Researcher: The target is a restriction endonuclease from Bacillota, possibly just one domain of it: MSGDYGIDVIARRKGLTIGIQAKRYSDKVPNKAVQEVIAGIAYYKLDQGLVITNNYFTKQAQNQAKGTNVLLWDRDMLQQKLHEMYGNIENY

The starting design is a minibinder of 75 residues: DEELRKRVKAIAKKFRARAEELAKKYGGEEDVERYLRFLDAAEKKVLENGPTEDSVEEFEFRVVIKFALLLVLVQ

Where do they meet?

Modeller: Mainly along the binder's third helix. It lies across target strands carrying Val9, Ala11, Ile20, Ala22, Ile52 and Trp73, and against a helical stretch carrying Leu78, Lys81, Leu82, Met85 and Tyr86. The target's Arg13 and Arg24 offer polar contacts, while the binder's second helix reaches target Tyr86, Ile89 and Tyr92. All the structures and outcomes we discuss are computed predictions, and none is a laboratory measurement.

Researcher: Take the best design so far as the reference, beginning with the starting sequence. What does the binder mutation Gln75Leu do?

Modeller: It ranks lower. Gln75, the binder's last residue, hydrogen-bonds to the backbone of target Ala22 and rests against target Arg24. A leucine side chain cannot form hydrogen bonds, which may matter, but the mutant's placement is too uncertain to describe its contacts.

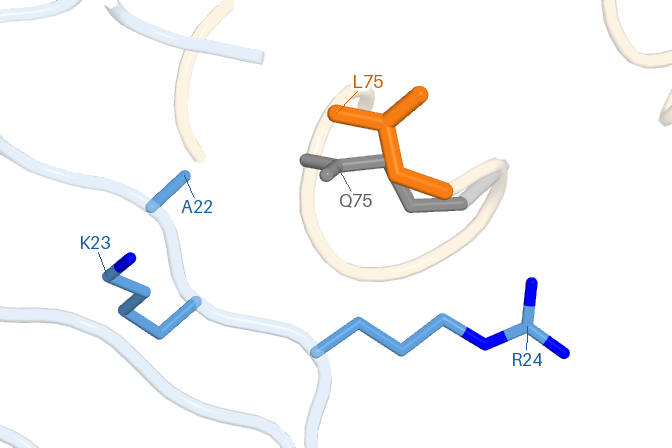
Gln75Leu near target Ala22, Lys23 and Arg24, with the old side chain gray, the new one orange and target residues blue. The close-ups each come from a single predicted structure, whose polar contacts are dashed; the description keeps to bonds found in a majority of the models.

Researcher: What about Leu73His, in the third helix?

Modeller: That comes out behind in the prediction. The backbone hydrogen bond to target Arg24 survives, but the contact with target Leu82 goes. Elsewhere, binder Ile65 gains target Trp73 and binder Phe38 loses target Ile89. Polar histidine is probably a poorer neighbour for Leu82 than another leucine.

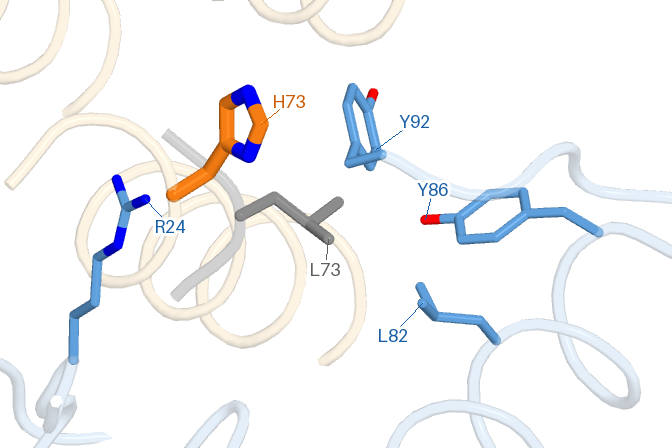
Leu73His with target Arg24, Leu82, Tyr86 and Tyr92.

Researcher: And Arg34Glu, in the second helix?

Modeller: The modelled interaction gets weaker. Arginine lies against target Tyr86, whereas the shorter, negative glutamate finds no lasting partner. The binder's third helix also loses contacts with target Ile20, Ile52 and Thr53, so the mutation may disturb how the whole binder sits.

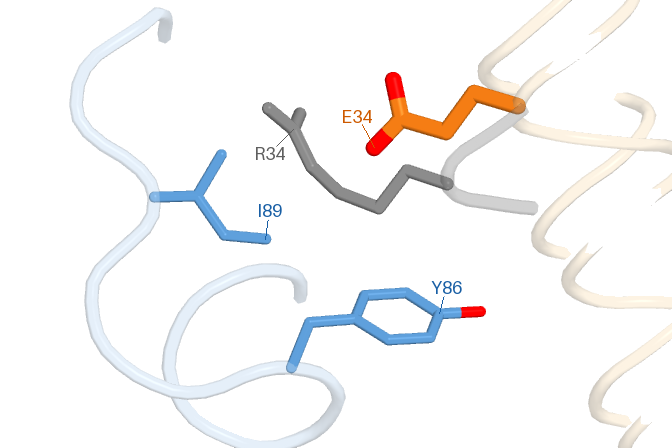
Arg34Glu beside target Tyr86 and Ile89.

Researcher: How does Arg34His fare?

Modeller: It also ranks below the reference. Histidine keeps the contact with target Tyr86 and adds packing and a hydrogen bond with target Tyr92, so the contacts don't explain the loss. Both replacements suggest that arginine's length or positive charge is useful here.

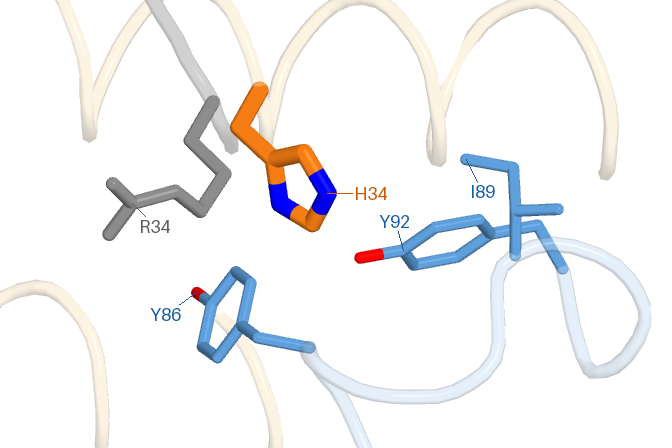
Arg34His with target Tyr86, Ile89 and Tyr92.

Researcher: What happens with Lys66Glu, in the third helix?

Modeller: The ranking is about the same. Both side chains lie against target Met85 and Tyr86, with the hydrogen bond switching from the Met85 backbone to Tyr86. Binder Arg62 takes over that backbone bond, and binder Ile65 reaches target Trp73, perhaps compensating. The positive charge seems dispensable, though the reference keeps its lysine.

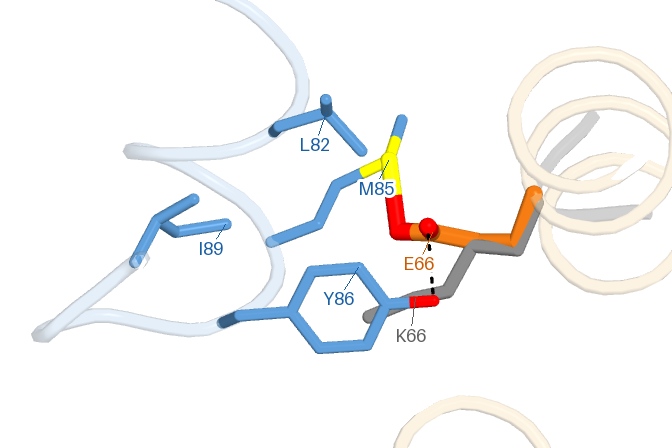
Lys66Glu near target Leu82, Met85, Tyr86 and Ile89.

Researcher: And Glu58Gln, earlier in that helix?

Modeller: It falls behind in the prediction. Glutamate forms a salt bridge with target Arg13, while glutamine, similar in size but neutral, holds no steady contact. Losing that attraction with nothing to offset it is a plausible cause.

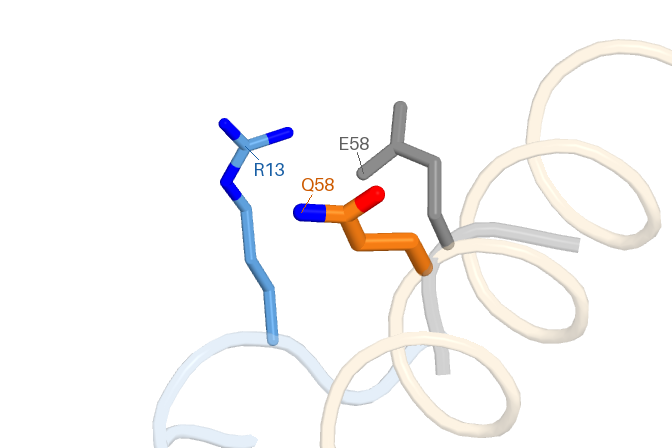
Glu58Gln beside target Arg13.

Researcher: What does Leu71Phe do, near the helix's end?

Modeller: It weakens the modelled interaction. Either residue touches target Asp8 and Ala22, but with phenylalanine, binder Val72 loses its backbone hydrogen bond to target Arg24, and binder Phe38 leaves target Ile89. The bulkier ring may shift the helix.

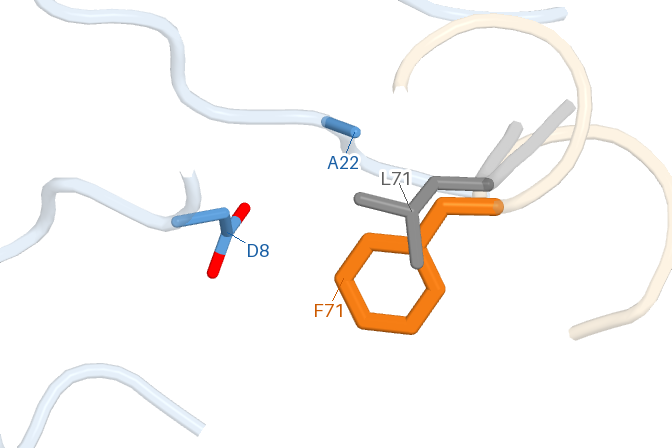
Leu71Phe with target Asp8 and Ala22.

Researcher: And Val72Ile, next door?

Modeller: This trial ranks lower. Valine nestles among target Ala22, Ile52, Thr53, Asn54 and Leu78, with a backbone hydrogen bond to Arg24. That pocket may have no room for an extra carbon, although the isoleucine design cannot be placed reliably enough to tell.

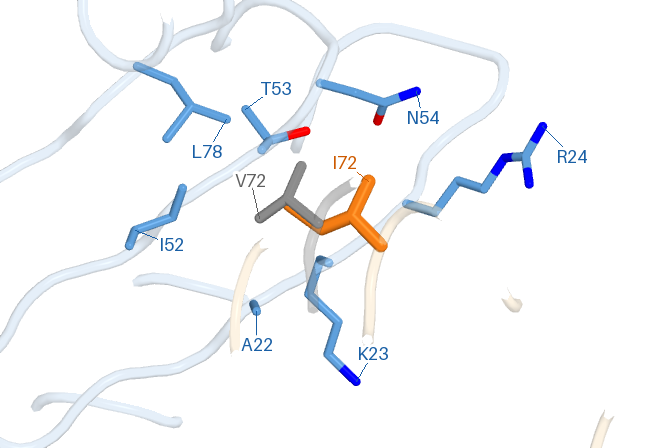
Val72Ile among target Ala22, Arg24, Ile52, Thr53, Asn54 and Leu78.

Researcher: What about Glu30Lys, in the second helix?

Modeller: It comes out ahead in the prediction and becomes the reference. Neither residue has a lasting contact with the target, and binder Phe38 loses target Ile89, so the contacts offer no explanation. The charge reversal might act through longer-range electrostatics or within the binder itself.

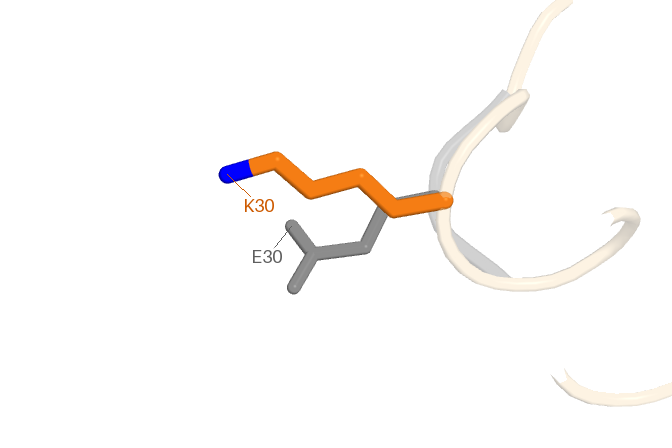
Glu30Lys, with no target residue near enough to be drawn.

Researcher: With Lys30 carried forward, how do Phe61Tyr and Ile65His fare together?

Modeller: The pair ranks lower. In the third helix, Phe61 touches target Ala11 and Arg13, while tyrosine keeps only Arg13. Ile65, in this reference, touches target Trp73, and histidine adds target Ile20. Both mutations bring polar groups to a largely hydrophobic surface, which may be costly, but their effects cannot be separated.

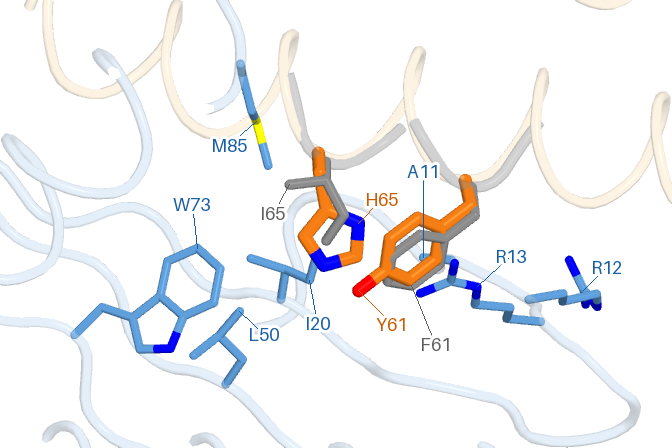
Phe61Tyr and Ile65His near target Ala11, Arg13, Ile20 and Trp73.

Researcher: And Ile65Met with Leu69Met?

Modeller: The modelled interaction gets stronger, and both join Lys30 in the reference. Met65 adds target Ile20 to the Trp73 contact. Met69 keeps target Leu78, Lys81 and Leu82 but gives up Ile52, Trp73 and Met85. Binder Phe38 regains target Ile89, while binder Val72 and Gln75 lose their contacts with target Arg24. Flexible, nonpolar methionines may share this surface more comfortably, though neither can be credited alone.

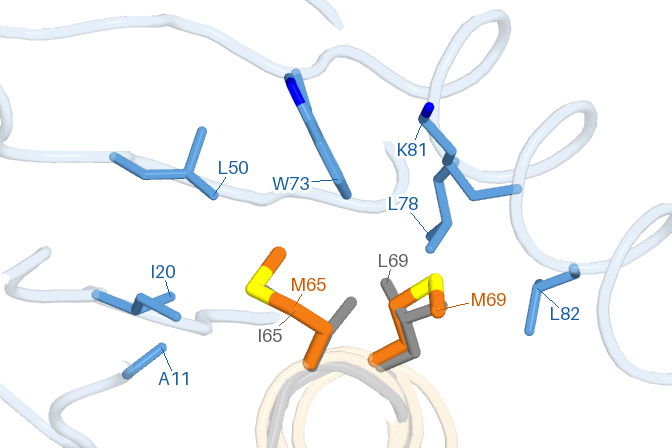
Ile65Met and Leu69Met with target Ile20, Trp73, Leu78, Lys81 and Leu82.

Researcher: What comes of Tyr35Phe with Val64Pro?

Modeller: They rank about level with the reference and are not kept. In the second helix, Tyr35 only grazes target Tyr86, and phenylalanine has no steady partner. In the third, proline retains target Ala11 but loses Val9. The binder's first helix gains contacts with target Asp8 and Val9, while the salt bridge to target Arg13 is among the losses. These shifts may cancel, despite proline's tendency to strain helices.

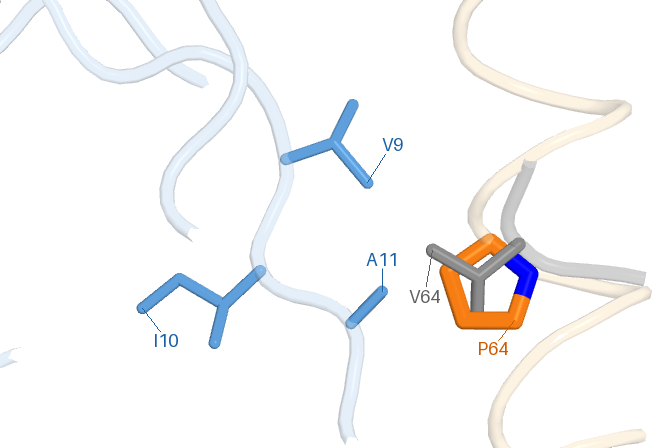
Val64Pro beside target Val9, Ile10 and Ala11.

Researcher: How about Met69Arg?

Modeller: It comes out far behind in the prediction. Of methionine's target partners, Leu78, Lys81 and Leu82, arginine keeps only Leu82, and gains elsewhere, including in the binder's first helix, don't make up for it. The likely problem is a positive charge placed among leucines and beside a lysine.

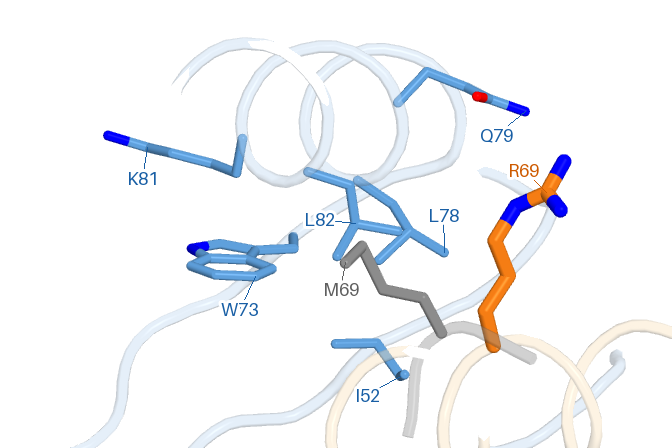
Met69Arg among target Ile52, Trp73, Leu78, Lys81 and Leu82.

Researcher: And Val64Ile?

Modeller: The modelled interaction is essentially unchanged, so valine stays. Isoleucine covers the same target residues, Val9 and Ala11, and binder Gln75 regains target Arg24. There seems to be room for the extra carbon, but little benefit from it.

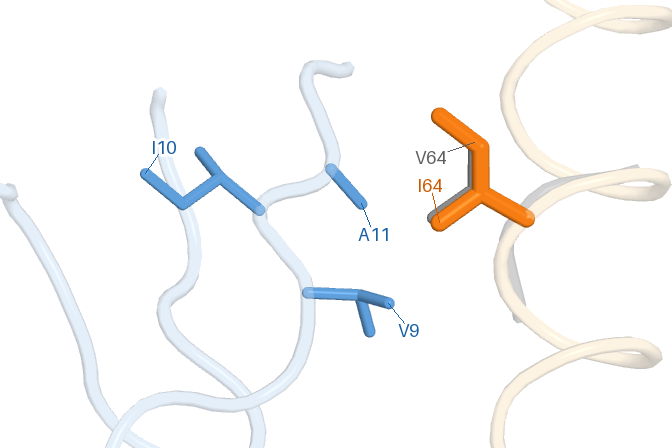
Val64Ile with target Val9, Ile10 and Ala11.

Researcher: What do Phe38Tyr and Glu58Lys do together?

Modeller: They leave the ranking about where it is, and neither is carried forward. The ring at binder position 38 moves from target Ile89 and Tyr92 to Tyr86. Lys58 loses the salt bridge and merely brushes target Arg13. Given the Glu58Gln result, the tyrosine may be compensating, or the bridge may matter less in this reference.

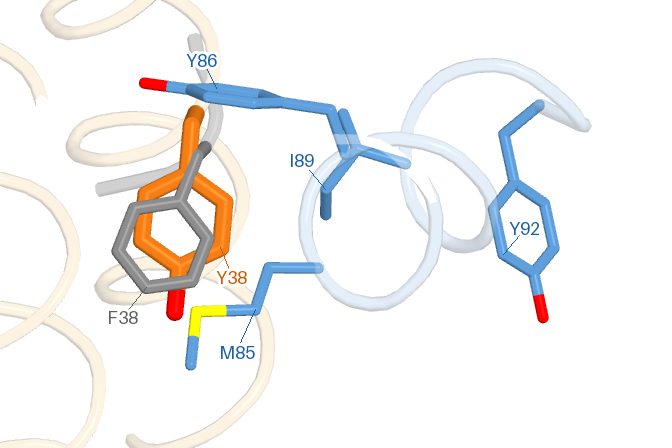
Phe38Tyr near target Met85, Tyr86, Ile89 and Tyr92.

Researcher: And Glu57Gln, early in the third helix?

Modeller: The modelled interaction gets much weaker. In this reference, glutamate only skims target Arg12 and Lys14, and glutamine skims Lys14 alone. Such light contacts don't explain so large a drop. One possibility is that the negative charge attracts this basic stretch of the target from a distance.

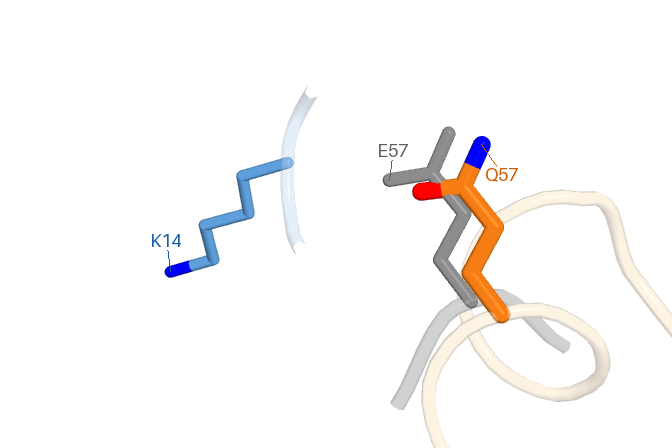
Glu57Gln beside target Lys14.

Researcher: How does Met65Leu compare?

Modeller: It roughly ties with the reference, which keeps methionine. Leucine holds on to target Trp73 and trades target Ile20 for Met85. Either nonpolar side chain appears to suit this position.

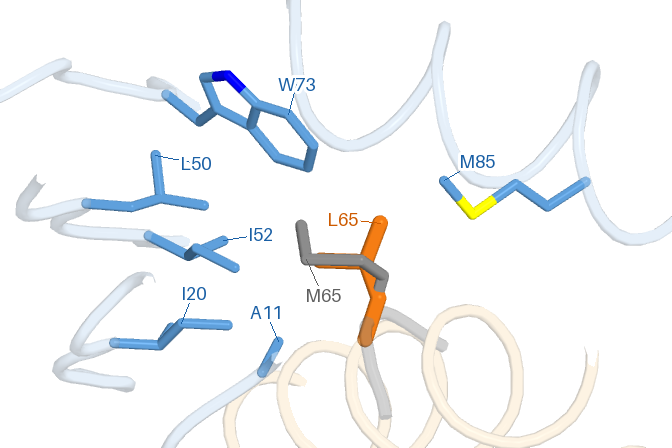
Met65Leu with target Ile20, Trp73 and Met85.

Researcher: What about Lys66Ala?

Modeller: It ranks far higher and becomes the reference. Lysine here touches only target Met85, and alanine does the same, while binder Val64 loses target Val9. The contacts therefore don't account for the gain. Alanine favors helices and may avoid the cost of confining a long, charged side chain. That would fit the lack of benefit from glutamate, although that trial uses the starting design.

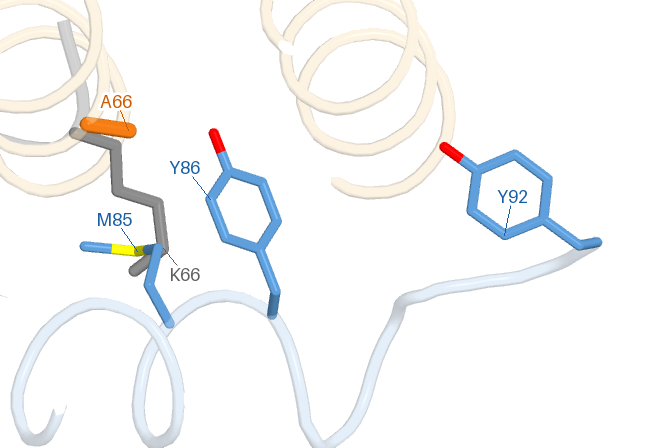
Lys66Ala near target Met85, Tyr86 and Tyr92.

Researcher: Which design is best overall?

Modeller: The one carrying Glu30Lys, Ile65Met, Leu69Met and Lys66Ala. It ranks far above the start, and its interface is predicted with confidence: DEELRKRVKAIAKKFRARAEELAKKYGGEKDVERYLRFLDAAEKKVLENGPTEDSVEEFEFRVVMAFAMLLVLVQ

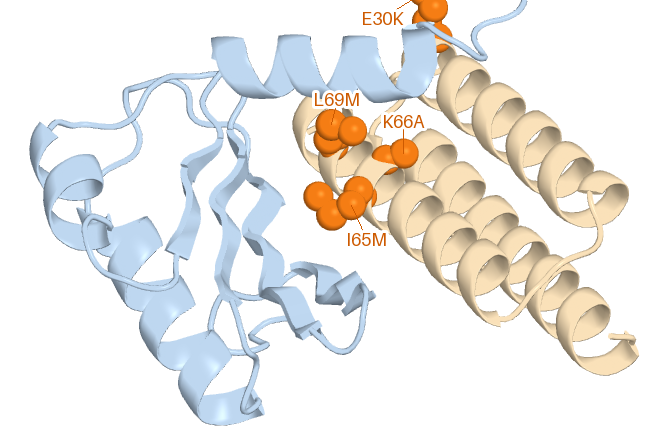
The whole final complex, with the target pale blue, the binder pale orange and side chains that differ from the start as orange spheres.

Researcher: So what does this target want from a binder?

Modeller: The predictions favor a helix with a nonpolar face matched in size to the site. On the binder, that means Phe61 over target Ala11 and Arg13, methionine or leucine at 65 against target Trp73, and Met69, favored together with Met65, against target Leu78 and Leu82. Small alanine is strongly preferred to lysine at 66, beside target Met85, while position 64 accepts valine or isoleucine. The binder's end appears less forgiving: keep Leu71, Val72 in its pocket, Leu73 against target Leu82, and Gln75 for its hydrogen bond to the target backbone.

Around that core, the predictions favor negative charge at binder position 57 and, less firmly, at 58, near the target's Arg12 to Lys14 stretch. They also favor binder Arg34 against target Tyr86, and binder Lys30 despite its lack of steady contact. Avoid arginine at 69, polar replacements on the hydrophobic face, and extra bulk at 71 or 72. Added contacts alone are a poor guide to stronger predicted binding.